# Fitting a nanobody to a bacterial dehydratase

How does a binder grip a surface where helix, loop and strand meet? This site on a putative bacterial pterin-4-alpha-carbinolamine dehydratase mixes greasy side chains with polar groups. Covering the former tends to pay, while burying the latter costs energy unless new hydrogen bonds replace those made with water.

Target sequence: MNPLSRSSCEACSAGSKALSAEQCTALLQQLPGWQLSSTDGMAQLSKTYLFSNFSQALAFSNQVGSISEAQNHHPQLVTEWGKVTVRWWTHALAGLHRNDFIMAARTDDLAQHAEGLKSS

Starting nanobody: QVKLQQSGGGLVQPGGSLRLSCAASESISHIVMLGWYRQAPGNQRELVATIFSDDITMYADSVKGRFTISRDNAKNTVYLQMNNLEPGDTAVYYCNLLVQISGFSRKNYWGQGTQVTVSS

This is the structural model for those sequences.
Amino acid sequence: MNPLSRSSCEACSAGSKALSAEQCTALLQQLPGWQLSSTDGMAQLSKTYLFSNFSQALAFSNQVGSISEAQNHHPQLVTEWGKVTVRWWTHALAGLHRNDFIMAARTDDLAQHAEGLKSS
Amino acid sequence: QVKLQQSGGGLVQPGGSLRLSCAASESISHIVMLGWYRQAPGNQRELVATIFSDDITMYADSVKGRFTISRDNAKNTVYLQMNNLEPGDTAVYYCNLLVQISGFSRKNYWGQGTQVTVSS
């Protein structure tokens, strides 16, 4: 289990400071399979999970939705047949906060117990 | 195994410029990030600049506006353009490549190091 997933999320506002390059680099090294991607000029954490069918992909998406509601921090979820893409970022920063890396690690923890998960 | 061969560097006066190169021995189709680190005598190695898989770049505060990281995918080479050099930039510079080996494994590769000396 990734120790990052056990960290507490912080409240975040537009006044919160963006992570340094060193912080982002170090945190990303703890998240196998996650990459930075850019959407509309915003840096996002992105990972794609593969599943045996649509029903299992949708079930996983719902589990991610549940932890998102619990933390009041929400990702983009793209659910397709046999595939879920999860993207985390912080709208208030138009970029990345430590919470995004924490939620990415928690998404991986959910995936480890998800029915039908395939190796990517 | 990826091997990283660095070139460039040397002695330069304050205000001068240098360009560092780091050539990979193989295609780097699974990169997570490419970066430059530096280490001055008696100091810890510090991150200077990073470029991620989607060409998002990040810089240490000390070099922002003076240094530019870039890459040429056709040549499997990453560059660090260093402008307006200061004595505090004197260090051994190392290129670093983080690749995804599998869904749960990543590997760092390091170049041999290149001395940059800024003195009047």
């Amino acid at each position: 289990m990734n120790p990052l997933s056990r960290s507490s999320c912080e409240a975040c506002s537009a006044g919160s400071k963006a992570l340094s390059a060193e912080q982002c680099t170090a945190l990303l090294q703890q998240l196998p399979g996650w990459q930075l991607s850019s959407t509309d000029g915003m840096a996002q954490l992105s990972k794609t999970y593969l599943f045996s069918n649509f029903s299992q992909a949708l079930a996983f998406s719902n589990q991610v939705g549940s932890i998102s509601e619990a933390q009041n921090h929400h990702p983009q979820l793209v659910t397709e047949w046999g595939k879920v893409t999860v993207r985390w970022w912080t709208h208030a920063l138009a970029g990345l906060h430590r919470n995004d890396f924490i939620m990415a690690a928690r998404t991986d923890d959910l995936a480890q117990h998800a029915e039908g998960l395939k190796s990517s | 195994q990826v091997k990283l061969q660095q070139s460039g560097g040397g002695l330069v006066q304050p205000g001068g410029s240098l360009r560092l190169s780091c050539a990979a021995s193989e295609s780097i189709s699974h990169i997570v990030m490419l970066g430059w680190y530096r280490q001055a005598p008696g100091n810890q190695r510090e991150l200077v600049a990073t470029i991620f898989s989607d060409d998002i770049t990040m810089y240490a505060d000390s070099v922002k506006g003076r240094f530019t990281i870039s890459r040429d995918n056709a040549k499997n080479t990453v560059y660090l353009q260093m402008n307006n050099l200061e004595p505090g930039d004197t260090a051994v510079y190392y290129c670093n490549l983080l690749v995804q080996i599998s869904g749960f494994s990543r590997k760092n590769y390091w170049g041999q190091g290149t001395q940059v000396t800024v003195s009047s």

Both chains are numbered sequentially, without an antibody numbering scheme. All structures and binding outcomes here are computed, not measured. Each mutant is compared with its parent, the best design so far.

## Glutamate in place of Asp54

The binder's Asp54, in CDR2, rests against target Ser37 and hydrogen-bonds to the backbone of target Ser38. What does one more methylene do?

Prediction: Computed binding goes up, and this mutant becomes the parent. Glutamate keeps the same contacts, perhaps reaching them with less strain.

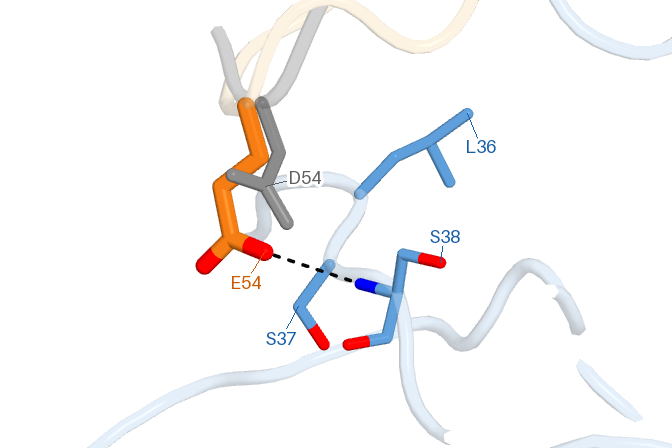
Glutamate (orange) in place of Asp54 (gray), beside target Leu36, Ser37 and Ser38 (blue). These views use one predicted model apiece and draw its polar contacts as dashes; the description keeps to bonds found in a majority of the models.

## Serine in place of Tyr59, tyrosine in place of Phe104

Binder Tyr59 in CDR2 only grazes target Ala21, as binder Phe104 in CDR3 does target Pro32. Does it matter if the first shrinks and the second gains a hydroxyl?

Prediction: Predicted binding is essentially unchanged, so the parent stays. Both new residues remain on the fringe of the interface.

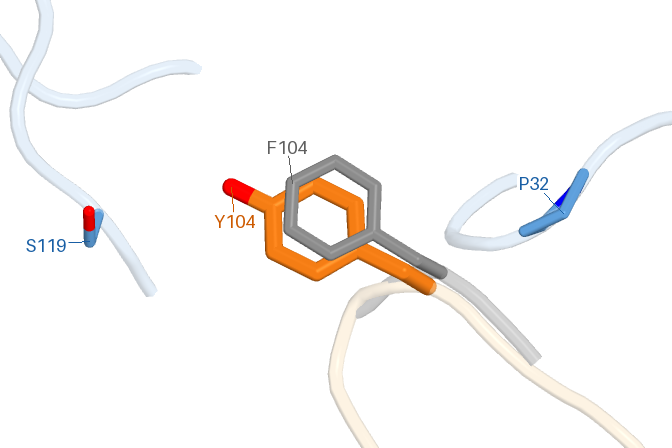
Tyrosine in place of Phe104, with target Pro32 and Ser119.

## Tyrosine in place of Arg106

In CDR3, Arg106 hydrogen-bonds to the target backbone at Leu28, Leu31 and Trp34, and leans on target Pro32. Can an aromatic ring serve here?

Prediction: The mutant is predicted to bind far worse and is dropped. No reliable bound arrangement emerges. A rigid ring may fit poorly where a flexible polar chain lay.

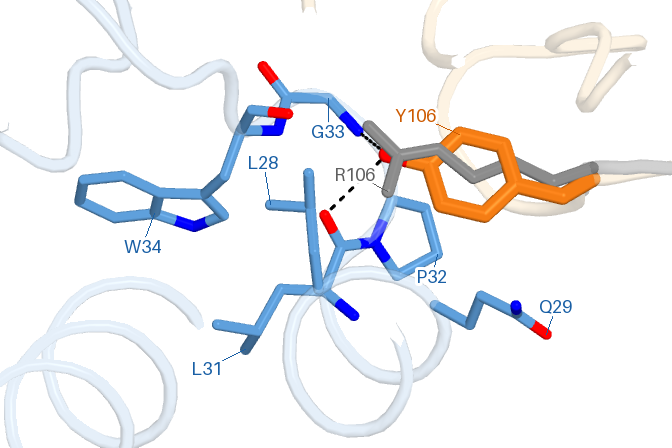
Tyrosine in place of Arg106, with target Leu28, Leu31, Pro32 and Trp34.

## Histidine in place of Gln100

Gln100, also in CDR3, hydrogen-bonds to the backbone of target Gly33. How does an imidazole compare with its amide?

Prediction: Computed binding goes down, and glutamine stays. Histidine touches Gly33 without the hydrogen bond, a loss that seems to outweigh a new contact between binder Phe104 and target Lys47.

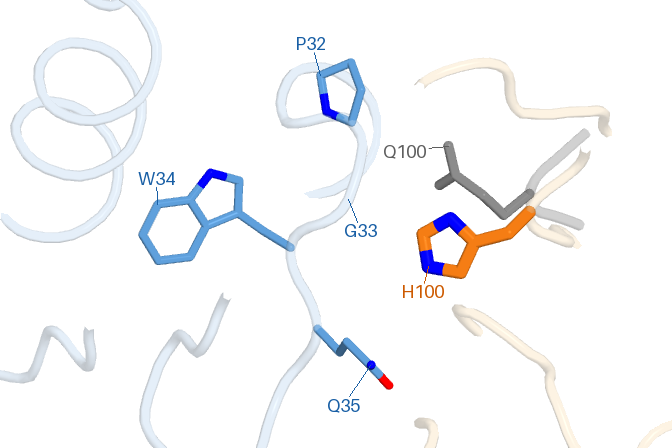
Histidine in place of Gln100, with target Pro32 through Gln35.

## Alanine in place of Val32

The binder's Val32, in CDR1, sits against target Leu28. What follows from trimming it to a methyl group?

Prediction: This mutant comes out ahead and is carried forward. Ala32 merely brushes target Trp34, but binder Gln100 now nestles against target Gly33, and the backbone of binder Gly103 hydrogen-bonds to target Lys47 and Ser120. Less bulk may let CDR3 settle closer.

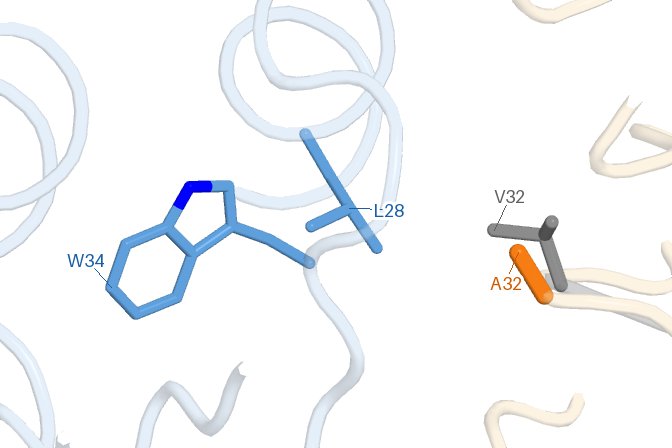
Alanine in place of Val32, with target Leu28 and Trp34.

## Leucine in place of Ser105, lysine in place of Arg106

Binder Ser105 skims target Pro32, while its neighbor Arg106 bonds to the target backbone. What if the first turns greasy and the second carries its charge on an amine?

Prediction: Predicted binding is sharply reduced, with no convincing placement on the target, and the parent stands. Charge alone may not replace arginine's contacts, though leucine could equally be responsible.

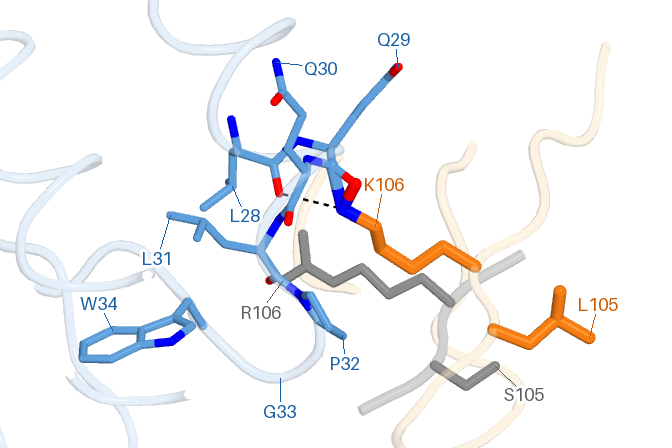
Leucine in place of Ser105 and lysine in place of Arg106, with target Leu28 through Trp34.

## Tyrosine in place of Asn108

Asn108 in CDR3 hydrogen-bonds to Gln29 on the target's helix. How does a larger side chain with a hydroxyl fare?

Prediction: It scores far below the parent and is set aside. Tyrosine lies against Gln29 without bonding to it, suggesting that packing is a poor exchange for this polar pairing.

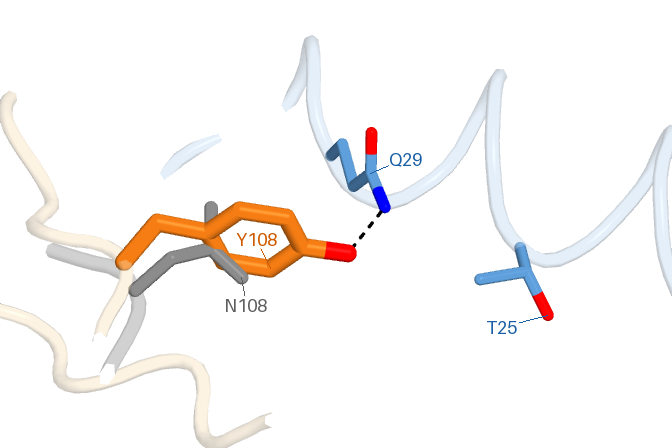
Tyrosine in place of Asn108, with target Thr25 and Gln29.

## Asparagine in place of Gln100

Binder Gln100 now both touches target Gly33 and bonds to its backbone. What happens when the amide sits on a shorter stem?

Prediction: Predicted binding is improved, giving a new parent. Asparagine keeps both interactions, while binder Ser53 loses its bond to the backbone of target Leu36 and gains one to target Gln35. Unlike histidine, the shorter amide preserves the Gly33 bond, possibly giving up less flexibility than glutamine does.

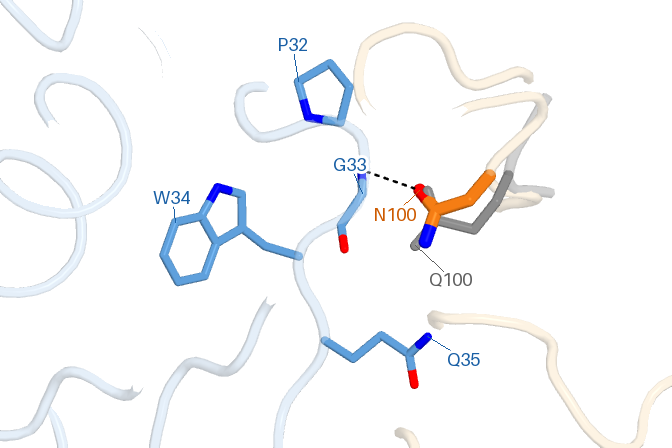
Asparagine in place of Gln100, with target Pro32 through Gln35.

## Threonine in place of Glu54

Binder Glu54 lies along target Ser37 and bonds to the backbone of target Ser38. Does a short, neutral side chain suit this strand?

Prediction: The mutant comes out behind, so glutamate remains. Threonine still meets Ser37 but loses the backbone bond that both acids make. That probably matters more than a new bond from binder Thr50 to target Thr25.

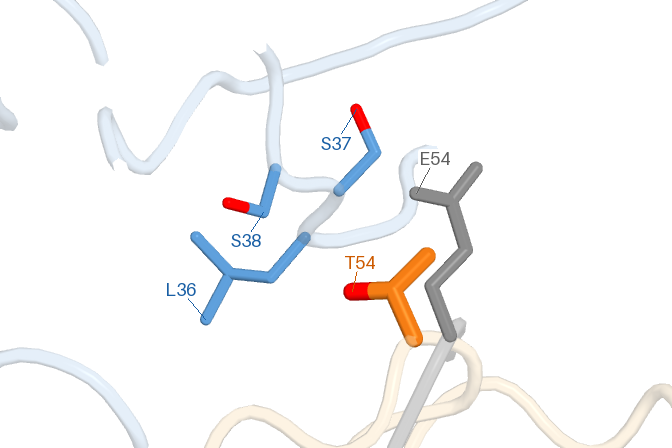
Threonine in place of Glu54, with target Leu36, Ser37 and Ser38.

## Methionine in place of Ser53, histidine in place of Asn108

Ser53 in CDR2 touches and hydrogen-bonds to target Gln35, and binder Asn108 bonds to target Gln29. What comes of enlarging both?

Prediction: Computed binding goes down steeply, and neither substitution is kept. The complex is too uncertain to read. Crowding or a lost bond at either position could be the cause.

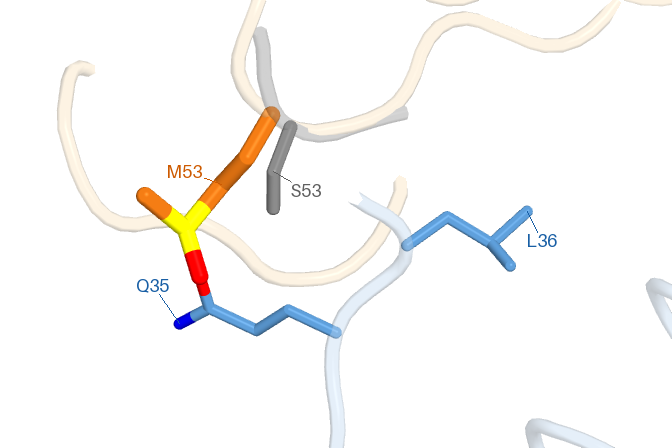
Methionine in place of Ser53, with target Gln35 and Leu36.

## Valine in place of Phe104

In the current parent, binder Phe104 lies against target Asp108, Gln112 and Leu117. How does a smaller hydrophobic residue compare?

Prediction: Valine is predicted to bind worse, and phenylalanine stays. Valine only grazes target Pro32, binder Asn100 loses its hold on target Gly33, and binder Gly103 loses its bond to target Lys47. The ring may brace the whole loop.

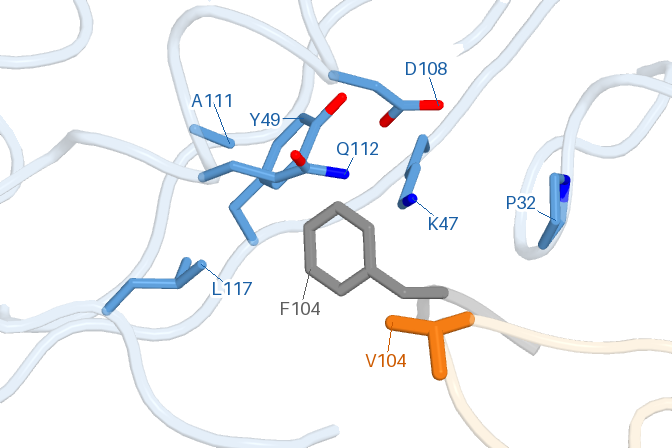
Valine in place of Phe104, with target Pro32, Asp108, Gln112 and Leu117.

## Alanine in place of Ile31, leucine in place of Met33

In CDR1, Ile31 makes no lasting contact, whereas Met33 covers target Thr25, Leu28 and Gln29. What does shortening both do?

Prediction: The pair scores above the parent and replaces it. Ala31 stays clear of the target, and Leu33 touches methionine's former partners only lightly. Elsewhere, binder Thr50 bonds to target Thr25, binder Asn100 bonds to the backbone of target Trp34, and binder Arg106 meets target Gln30. The interface may be reseating, but neither substitution can be credited alone.

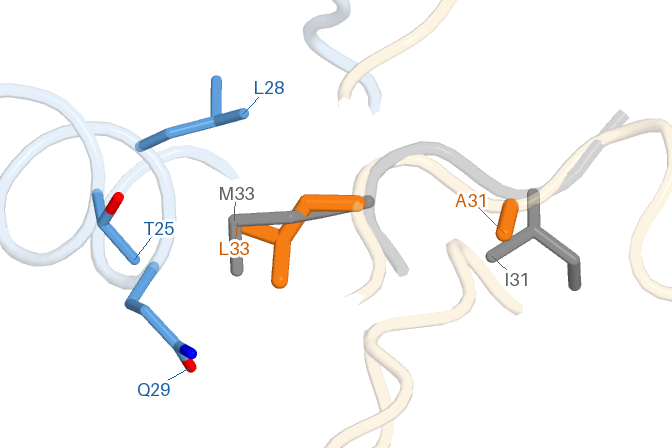
Alanine in place of Ile31 and leucine in place of Met33, with target Thr25, Leu28 and Gln29.

## Glutamine in place of Arg106

By now, binder Arg106 bonds to the backbone of target Gln29 and rests on target Gln29, Gln30 and Pro32. What about a neutral amide?

Prediction: Computed binding goes up, and glutamine is carried forward. It lies against Gln29 and Pro32 without the backbone bond, while binder Leu33 closes onto target Thr25 and Leu28. In this parent, a slim, flexible polar chain apparently suffices without positive charge.

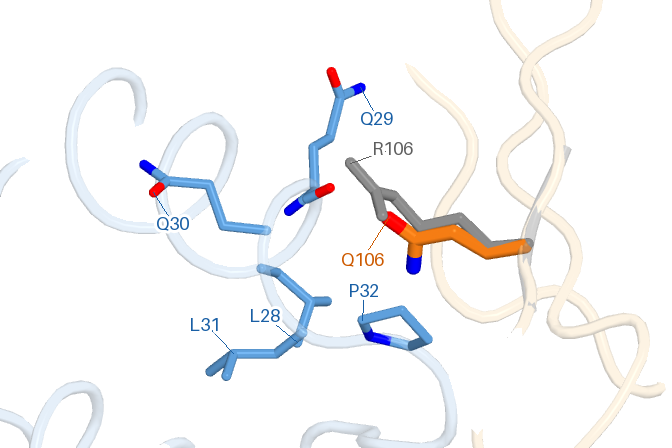
Glutamine in place of Arg106, with target Leu28 through Pro32.

## Histidine in place of Tyr59, tyrosine in place of Phe104

Binder Tyr59 still skims target Ala21, and binder Phe104 contacts target Asp108, Gln112 and Leu117. Do different rings change anything?

Prediction: The mutant scores about level with the parent, which is retained. His59 stays peripheral, Tyr104 keeps only the Leu117 contact, and binder Phe52 picks up target Thr25. These shifts may roughly cancel.

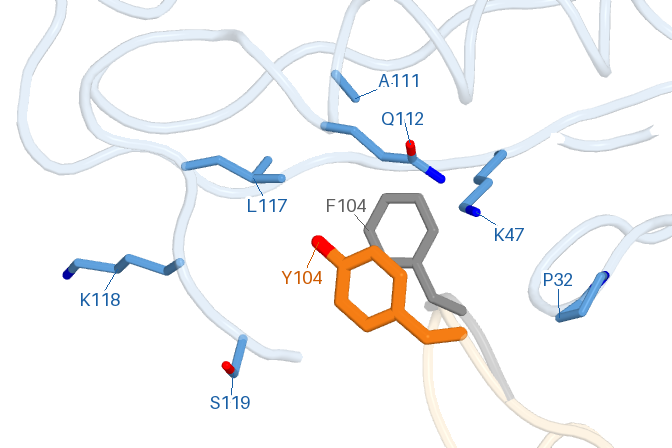
Tyrosine in place of Phe104, with target Pro32, Lys47, Gln112 and Leu117.

## Leucine in place of Phe52

Phe52 in CDR2 spans the target's Leu28 on the helix and Leu36 on the strand. How does an aliphatic side chain do between two leucines?

Prediction: Predicted binding is greatly reduced, so the ring stays. Leucine reaches only Leu36. Binder Leu33 also leaves target Leu28, binder Glu54 leaves target Ser37, and binder Thr50 touches target Thr25 without bonding. New contacts with target Glu22 and Ala43 do not appear to compensate. The broad ring probably holds this hydrophobic patch together.

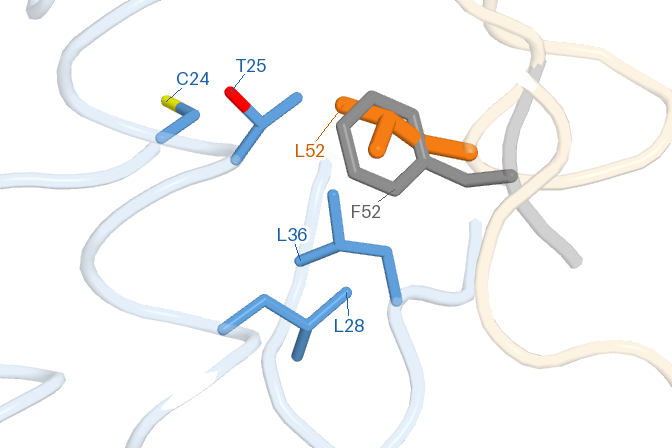
Leucine in place of Phe52, with target Cys24, Thr25, Leu28 and Leu36.

## Threonine in place of Ser53

Binder Ser53 now simply rests against target Gln35. What does an added methyl group bring?

Prediction: Computed binding holds about steady, and serine is retained. Threonine keeps that contact and adds a bond to the backbone of target Leu36. The contacts do not explain why this brings no gain.

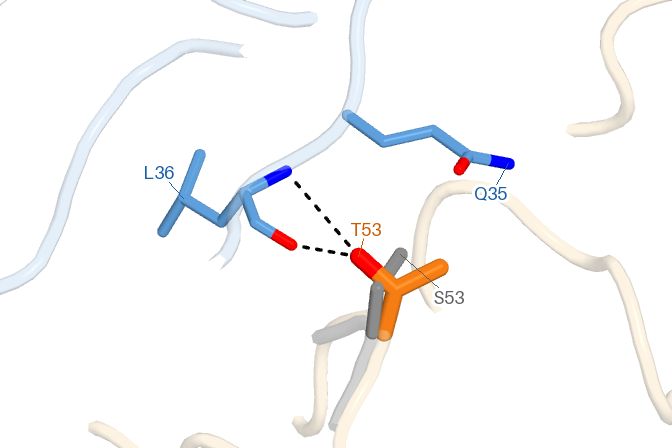
Threonine in place of Ser53, with target Gln35 and Leu36.

## The resulting design

The best design is predicted to bind far better than the start. It carries alanine in place of both Ile31 and Val32, leucine in place of Met33, glutamate in place of Asp54, asparagine in place of Gln100 and glutamine in place of Arg106.

Final sequence: QVKLQQSGGGLVQPGGSLRLSCAASESISHAALLGWYRQAPGNQRELVATIFSEDITMYADSVKGRFTISRDNAKNTVYLQMNNLEPGDTAVYYCNLLVNISGFSQKNYWGQGTQVTVSS

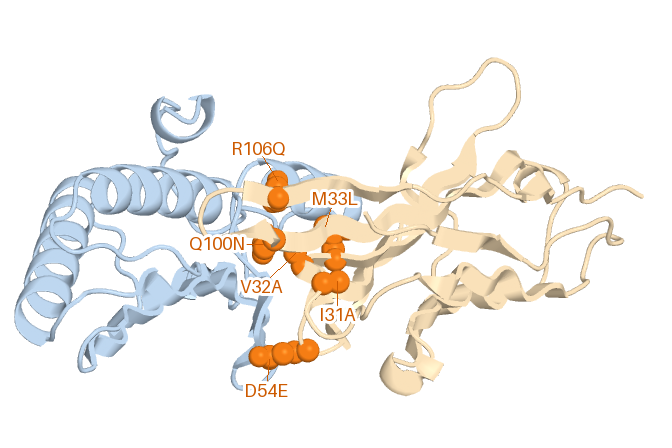
The final complex, with the target pale blue, the binder pale orange and the changed side chains as orange spheres.

## What this target wants

The predictions favor a hydrophobic center ringed by hydrogen bonds. Binder Phe52 covers target Leu28 and Leu36, and an aromatic ring at binder position 104 meets target Leu117. Around them, the preferred binder residues are glutamate at 54 for the target's Ser38 backbone, asparagine at 100 for its Gly33 and Trp34 backbone, and asparagine at 108 for its Gln29.

Elsewhere on the binder, the predictions favor alanine at 32, the pairing of Ala31 with Leu33, a small hydroxyl-bearing residue at 53, and a flexible polar chain at 106, with glutamine best in the later setting. Position 59 appears tolerant.

They argue against smaller aliphatic residues at 52 or 104, tyrosine at 106 or 108, and side chains at 54 or 100 that give up the backbone bonds. Leu105 with Lys106, and Met53 with His108, are disfavored as pairs.